Scientist: The target is the tail assembly chaperone E/41/14-like protein from Camelimonas lactis: MNSVTLSKPVTVSGQTYTTLTLREPKARDLLAGDHVTGETRKSYALMASLCDVELAVIEELALPDLQAVSEAFAAAMGNGQPPAGAGASQ

The starting antibody Fv, numbered sequentially along each chain, is: VH: QVQLVQSGAEVKKPGSSVKVSCKASGGTLGNSTVGWVRQAPGQGLEWVGSVNPSSGVTNYARKFQGRVTITADKSSNIAYMELTSLRFEDTAVYYCARRGSDDDSGLYGFLSGALDVWGQGTTVTVSS VL: QSALTQPPSASGSPGQSVTISCTGTYNDLEGFIYFSWYQQHAGKVPKLMIFEDNVRPSGVPDRFSGSKSGNTASLTVSGLQAEDEADYYCSSFGFLTQRYVFGGGTKLTVL

The predicted pose of the binder on its target:
Amino acid sequence: MNSVTLSKPVTVSGQTYTTLTLREPKARDLLAGDHVTGETRKSYALMASLCDVELAVIEELALPDLQAVSEAFAAAMGNGQPPAGAGASQ
Amino acid sequence: QVQLVQSGAEVKKPGSSVKVSCKASGGTLGNSTVGWVRQAPGQGLEWVGSVNPSSGVTNYARKFQGRVTITADKSSNIAYMELTSLRFEDTAVYYCARRGSDDDSGLYGFLSGALDVWGQGTTVTVSS
Amino acid sequence: QSALTQPPSASGSPGQSVTISCTGTYNDLEGFIYFSWYQQHAGKVPKLMIFEDNVRPSGVPDRFSGSKSGNTASLTVSGLQAEDEADYYCSSFGFLTQRYVFGGGTKLTVL
Repeated sequence: MNSVTLSKPVTVSGQTYTTLTLREPKARDLLAGDHVTGETRKSYALMASLCDVELAVIEELALPDLQAVSEAFAAAMGNGQPPAGAGASQ
Repeated sequence: QVQLVQSGAEVKKPGSSVKVSCKASGGTLGNSTVGWVRQAPGQGLEWVGSVNPSSGVTNYARKFQGRVTITADKSSNIAYMELTSLRFEDTAVYYCARRGSDDDSGLYGFLSGALDVWGQGTTVTVSS
Repeated sequence: QSALTQPPSASGSPGQSVTISCTGTYNDLEGFIYFSWYQQHAGKVPKLMIFEDNVRPSGVPDRFSGSKSGNTASLTVSGLQAEDEADYYCSSFGFLTQRYVFGGGTKLTVL
């Protein structure tokens, strides 16, 4: 349900990602940015926590994919509505 | 080059609904998020919500959650904002605006959210 | 959710420089990283003047400049001209929440 198919796969530490799945947020996810320097990188750390991936995976995303992941993140945190079914609204 | 053309002014009674349209011309909505911003008479700008035409994902200001529905039809290049249970304080000019996505801008507008193209506005008047 | 505070008014004489401030509260959970500035003449639609704190869109004169220090963004209008008289709004976007916040606006008067 909260999955993003990447337009450009990312390879980090020998693992290739074609889809990122955002899980239900937990209180610990709010701590993900505590040891990260930089406002943008702190935000990326929160997204990485929900995707259960290394920060580097988020850092290597193509910008359209980063946009999709950030939209999915907002929805998972209760700030938006995920897409209905499989596509863009028409 | 891209222009956003909005539907005409509306006069509505309290408790009713309004649906405002926003059509892209001279280009497409593409992957650019469409935002809705309103301005009550003599007041500042207030964000209402947005839709990504490609994904269909919406984001609403908490104030409007439950009363607003924002949609986009990518094939017709039209975005819509529907606001229900209208109140006197909903009287405002409602603007649609596109998040920057042109070649010179790249995707820079994504992180900053910059709204680079604005519709002409739609006046919605709620009166009894 | 962060509030953006702007002075309600600012003024200057032709040829002078005027700086409008915009101060917000940082919130990591919302991803407010960048400020944007919009100009709105009376009865007209807003126009983007500055994005990413200090970048001008094509077509905006270079006498408009932006900067940021901490949680305070600044818009500077140098070489002030009569047509610069307008309302100016700062804005920020929470890329983690996909939500916007706008300042209350500053009415710039050219004396």

Colleague: Nothing here has been made or tested; all structures and binding effects are predictions.

Scientist: The first round is light-chain Leu29Asp, in CDR-L1. What happens?

Colleague: Predicted affinity decreases. Leu29 rests against target Leu30, whereas the aspartate variant has no reliable modelled pose. A charge probably suits this hydrophobic contact poorly.

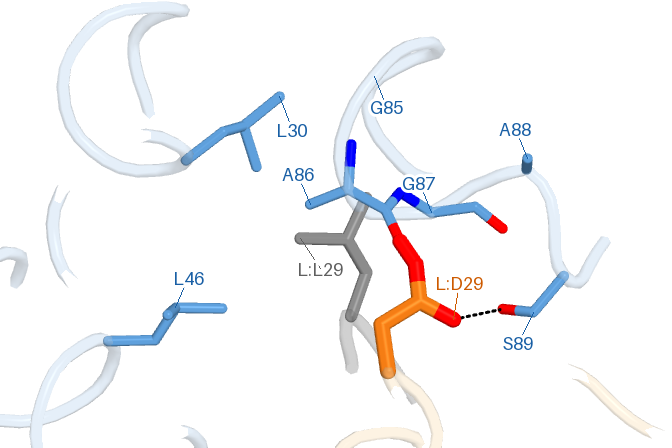
Light-chain Leu29Asp near target Leu30 and Leu46, with the old side chain gray, the new one orange and target residues blue. The close-ups each come from a single predicted structure, whose polar contacts are dashed; only those that persist from model to model count as bonds in the text.

Scientist: What about heavy-chain Thr33Ile, in CDR-H1?

Colleague: It is expected to help, and becomes the current lead. Threonine grazes target Gln67 and Glu71, isoleucine only Gln67. However, heavy-chain Arg99 and light-chain Gln98 both gain hydrogen bonds to target Gln67, so the benefit may be indirect.

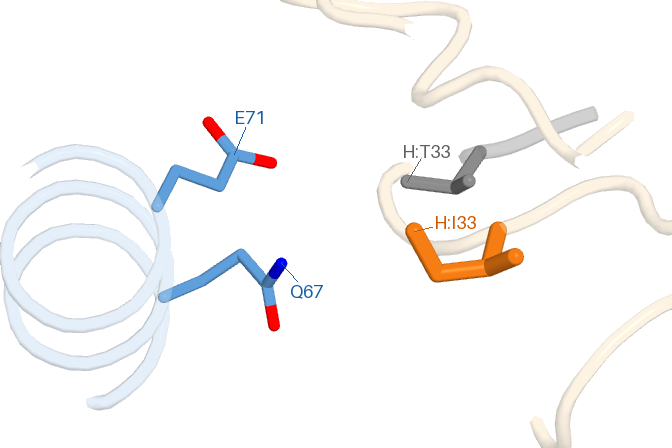
Heavy-chain Thr33Ile with target Gln67 and Glu71.

Scientist: With that carried forward, how does heavy-chain Val57Thr fare in CDR-H2?

Colleague: Predicted affinity holds about level. Valine sits against target Glu71 and Pro83. Threonine adds a hydrogen bond to Glu71 but leaves Pro83, and heavy-chain Phe110 loses target Leu66. These changes may cancel, and valine stays.

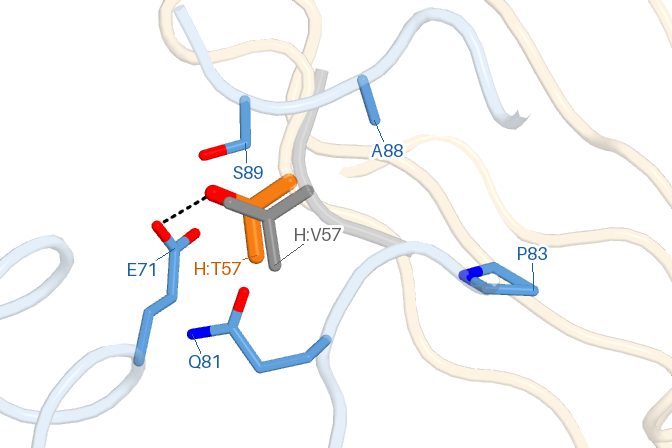
Heavy-chain Val57Thr near target Glu71, Gln81 and Pro83.

Scientist: And light-chain Thr97Arg, in CDR-L3?

Colleague: That is a poorer predicted binder. Arginine keeps threonine's contact with target Asn79 and also reaches Met77, but light-chain Arg99 loses its hydrogen bond to Asn79. The long, charged newcomer may disturb its neighbour.

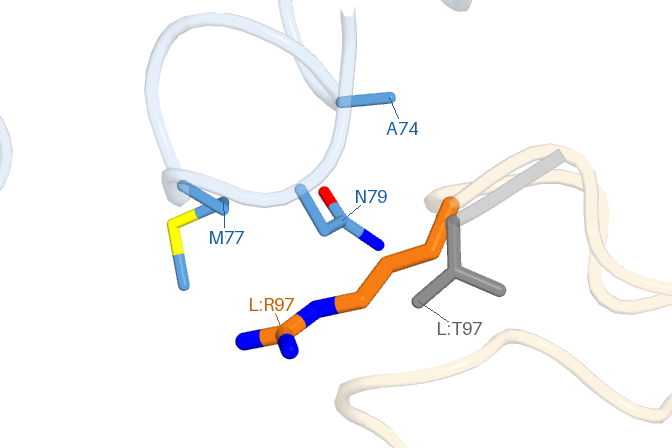
Light-chain Thr97Arg with target Ala74, Met77 and Asn79.

Scientist: What does light-chain Arg99Lys do in the same loop?

Colleague: It is predicted to be harmless, though it isn't kept. Arginine's hydrogen bond to target Asn79 gives way to a faint contact. That bond seems dispensable, so its loss alone probably doesn't explain the previous round.

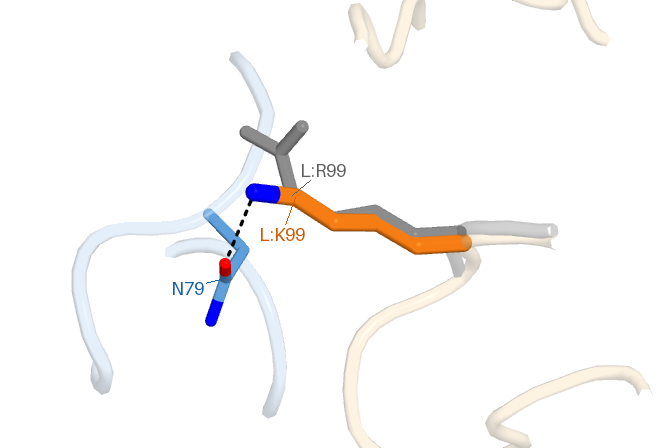
Light-chain Arg99Lys beside target Asn79.

Scientist: Next is light-chain Ile33His, in CDR-L1.

Colleague: Predicted affinity hardly moves, so isoleucine remains. It lies against target Glu39 and Thr40, while histidine only brushes Glu39. Light-chain Phe32 may compensate, picking up both contacts and a backbone hydrogen bond with target Ser43.

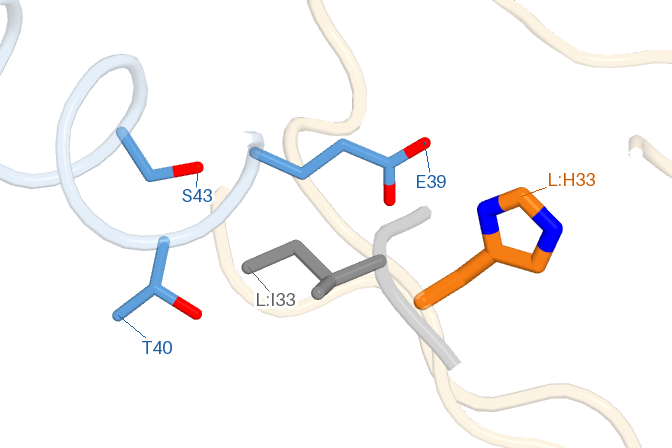
Light-chain Ile33His with target Glu39, Thr40 and Ser43.

Scientist: How about heavy-chain Arg99His, in CDR-H3?

Colleague: This substitution is expected to hurt. Arginine hydrogen-bonds to target Gln67, but the shorter histidine makes no lasting contact. Light-chain Gln98 also loses its bond to Gln67, and light-chain Ile33 slips off target Glu39. Light-chain Phe95 gains target Ser43, apparently too little to compensate.

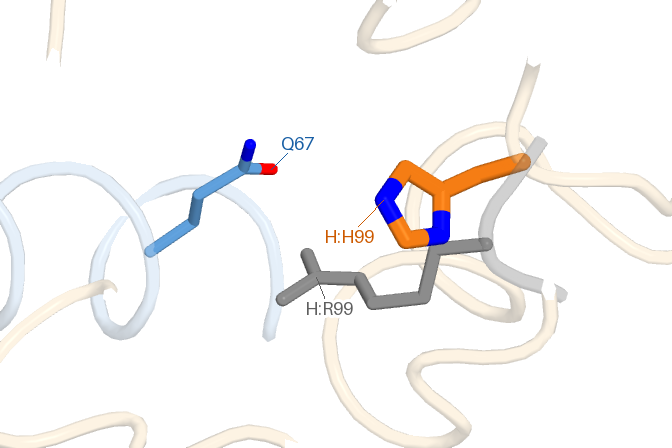
Heavy-chain Arg99His beside target Gln67.

Scientist: And heavy-chain Asn52Gln, in CDR-H2?

Colleague: Predicted affinity decreases sharply. Asparagine nestles against target Glu71 and hydrogen-bonds to it; with glutamine, the complex cannot be modelled with confidence. Both carry an amide, so the extra length is the likely problem.

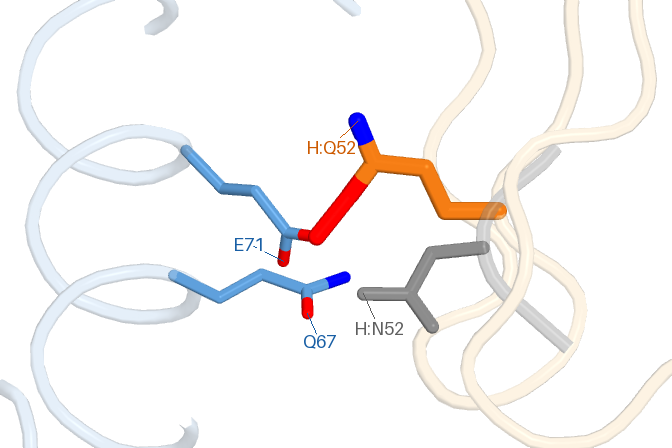
Heavy-chain Asn52Gln with target Gln67 and Glu71.

Scientist: Back in CDR-L3, what comes of light-chain Phe95Trp?

Colleague: It is a much poorer predicted binder. Phenylalanine fits against target Tyr44, Met47, Leu66 and Ser70, a largely hydrophobic helical patch. Tryptophan yields no dependable pose, perhaps because its double ring is too bulky.

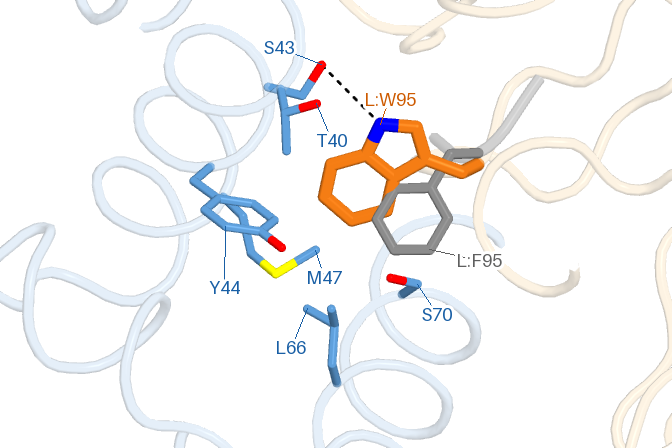
Light-chain Phe95Trp among target Tyr44, Met47, Leu66 and Ser70.

Scientist: And light-chain Phe95Tyr?

Colleague: That is predicted to be harmful too, though less so. Tyrosine retains target Met47, Leu66 and Ser70 but loses Tyr44. Its hydroxyl adds size and polarity where there may be little room for either.

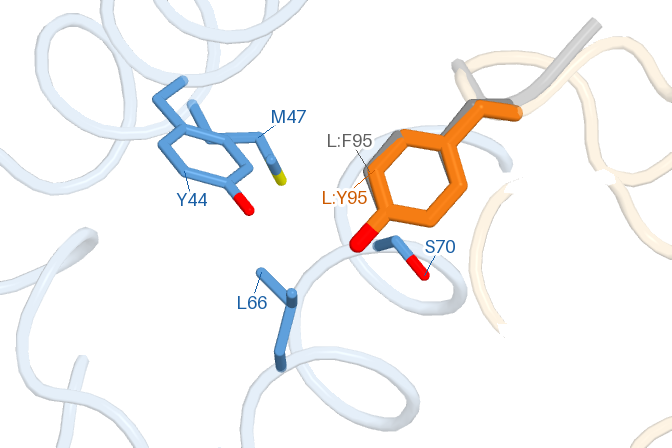
Light-chain Phe95Tyr among target Tyr44, Met47, Leu66 and Ser70.

Scientist: What does heavy-chain Leu107Pro do in CDR-H3?

Colleague: It is expected to make little difference, and leucine stays. Leucine's packing against target Leu63 dwindles to a light touch, and heavy-chain Phe110 loses target Leu66. These hydrophobic contacts seem to contribute little.

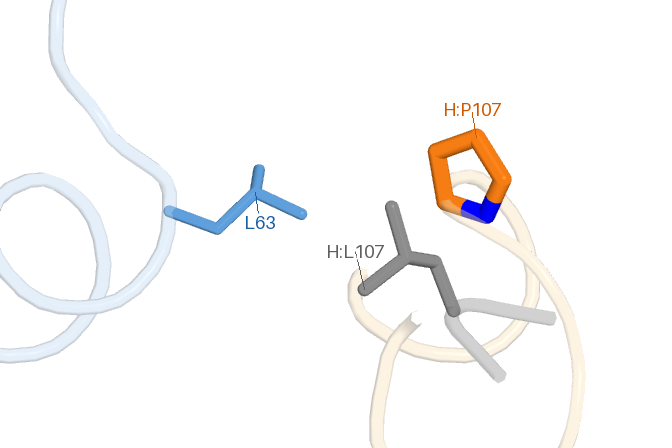
Heavy-chain Leu107Pro beside target Leu63.

Scientist: Then heavy-chain Thr58Ser, in CDR-H2?

Colleague: Predicted affinity is essentially unchanged, so the current lead stands. Threonine forms a main-chain hydrogen bond with the backbone of target Gln81, while serine merely skims Gly80 and Gln81. The contacts don't explain why losing that bond costs nothing evident.

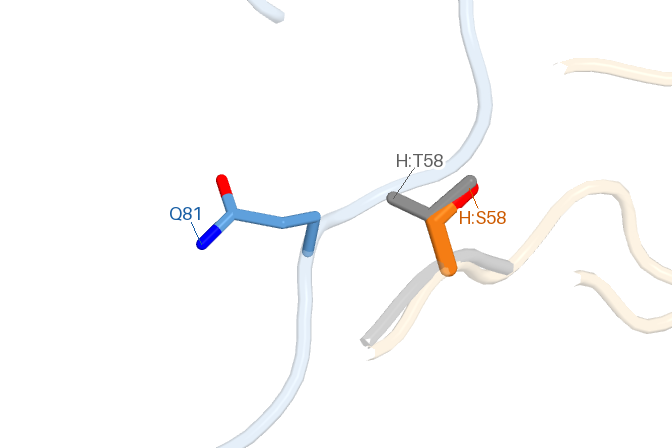
Heavy-chain Thr58Ser beside target Gln81.

Scientist: How does light-chain Leu96Asp fare in CDR-L3?

Colleague: It is expected to hurt badly. Leucine contacts target Ser43, Met47 and Phe73. Aspartate keeps Ser43 and Phe73, even hydrogen-bonding to the serine, but loses Met47. That bond probably cannot repay the cost of putting a charge in hydrophobic surroundings.

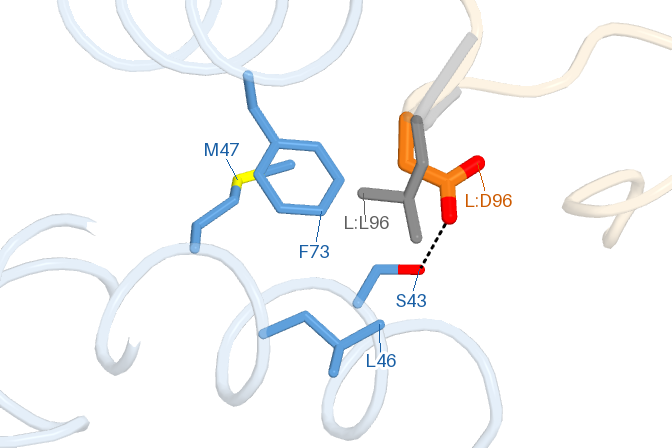
Light-chain Leu96Asp with target Ser43, Leu46, Met47 and Phe73.

Scientist: And light-chain Leu96Met?

Colleague: Predicted affinity decreases, less steeply than with aspartate. Methionine keeps leucine's contacts and adds target Leu46, so the contacts don't account for the result. Leucine's branched, less flexible shape may simply fit better.

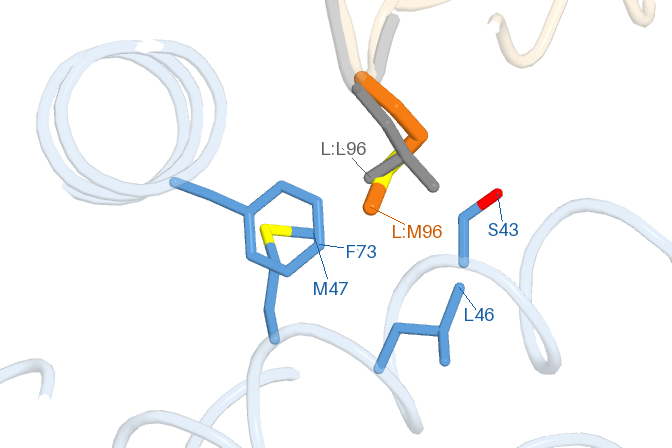
Light-chain Leu96Met with target Ser43, Leu46, Met47 and Phe73.

Scientist: What about heavy-chain Val57Phe?

Colleague: It gives a better predicted binder and becomes the current lead. The ring keeps target Glu71 and trades Pro83 for Gly80 and Gln81. Heavy-chain Asn59 also settles against target Gly80, and light-chain Leu29 gains target Leu46. A broad, flat side chain may support this target loop better than the small valine or threonine.

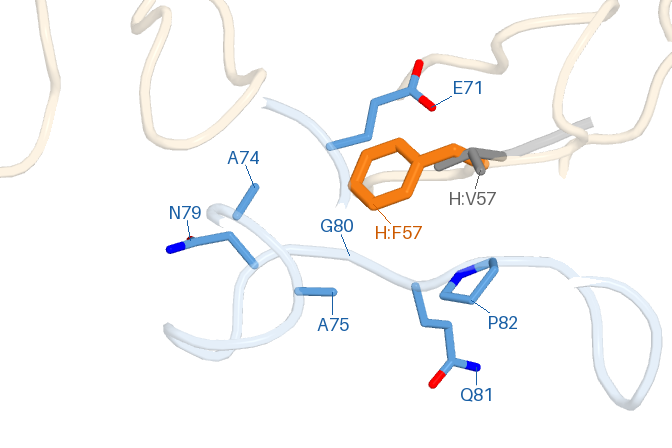
Heavy-chain Val57Phe near target Glu71, Gly80 and Gln81.

Scientist: On that background, what does heavy-chain Phe110Trp do in CDR-H3?

Colleague: It is predicted to be neutral and isn't kept. Phenylalanine covers target Leu63, Leu66 and Gln67, and tryptophan only Leu63. As with heavy-chain position 107, this hydrophobic region appears forgiving.

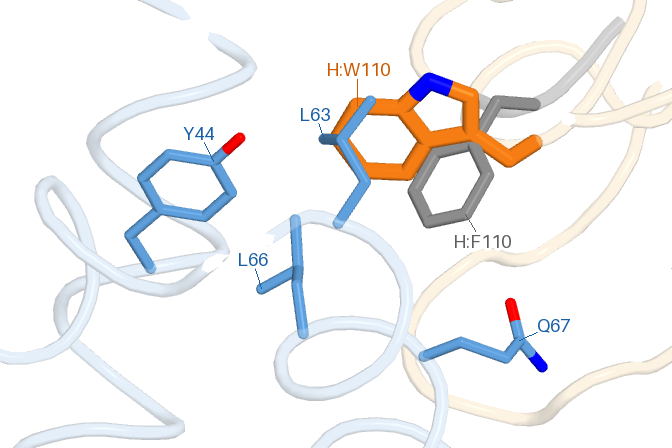
Heavy-chain Phe110Trp near target Leu63, Leu66 and Gln67.

Scientist: And light-chain Phe95Leu?

Colleague: Predicted affinity increases, making this the current lead. Phenylalanine at this stage touches target Met47, Leu66 and Ser70, and leucine keeps just Met47 and Ser70. Extra contact is therefore not the reason. Together with the tyrosine and tryptophan results, this suggests a tight site that prefers a smaller hydrophobic group.

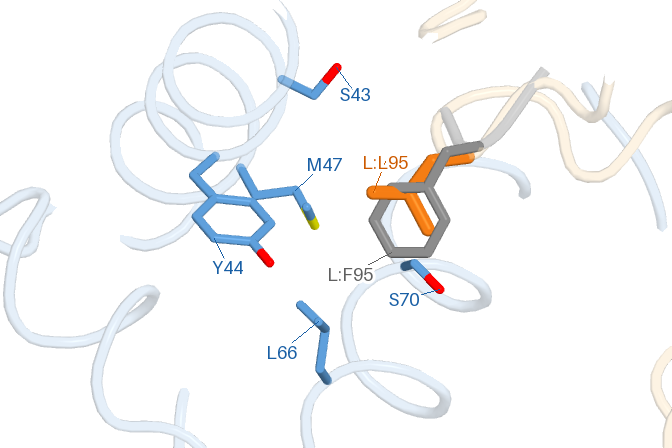
Light-chain Phe95Leu near target Met47, Leu66 and Ser70.

Scientist: What about light-chain Arg99Tyr?

Colleague: Predicted affinity stays much the same, so arginine remains. Tyrosine preserves the hydrogen bond to target Asn79 and also leans against it. As the lysine result hinted, this position seems tolerant.

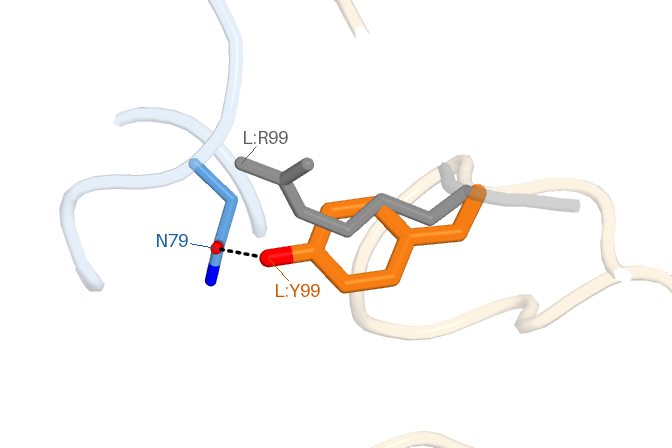
Light-chain Arg99Tyr beside target Asn79.

Scientist: Which design is best overall?

Colleague: The one with heavy-chain Thr33Ile/Val57Phe and light-chain Phe95Leu, a far better predicted binder than the start, with a confidently modelled interface. Its sequence is: VH: QVQLVQSGAEVKKPGSSVKVSCKASGGTLGNSIVGWVRQAPGQGLEWVGSVNPSSGFTNYARKFQGRVTITADKSSNIAYMELTSLRFEDTAVYYCARRGSDDDSGLYGFLSGALDVWGQGTTVTVSS VL: QSALTQPPSASGSPGQSVTISCTGTYNDLEGFIYFSWYQQHAGKVPKLMIFEDNVRPSGVPDRFSGSKSGNTASLTVSGLQAEDEADYYCSSFGLLTQRYVFGGGTKLTVL

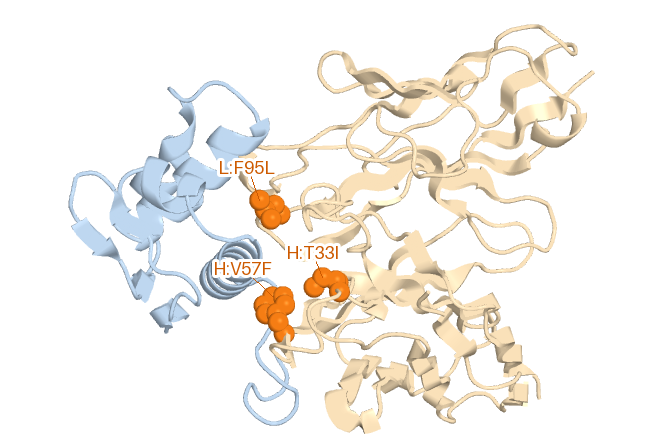
The whole final complex, with the target pale blue, the binder pale orange and side chains that differ from the start as orange spheres.

Scientist: So what does this target want from a binder?

Colleague: The predictions favor well-fitted hydrophobic side chains around target Met47 and Phe73, with leucine at light-chain 95 and 96. Light-chain Leu29 supplies another such contact, against target Leu30 and Leu46.

They also favor polar partners of the right length: heavy-chain Asn52 for target Glu71, and heavy-chain Arg99, alongside light-chain Gln98, for target Gln67. Isoleucine at heavy-chain 33 appears to support those bonds to Gln67, while phenylalanine at heavy-chain 57 suits the target's Gly80 and Gln81.

Heavy-chain 58, 107 and 110 and light-chain 33 and 99 tolerate the substitutions tried. The predictions argue against aspartate at light-chain 29 or 96, methionine at light-chain 96, larger aromatics at light-chain 95, arginine at light-chain 97, glutamine at heavy-chain 52 and histidine at heavy-chain 99. Throughout, they favor good fit over simply adding contacts.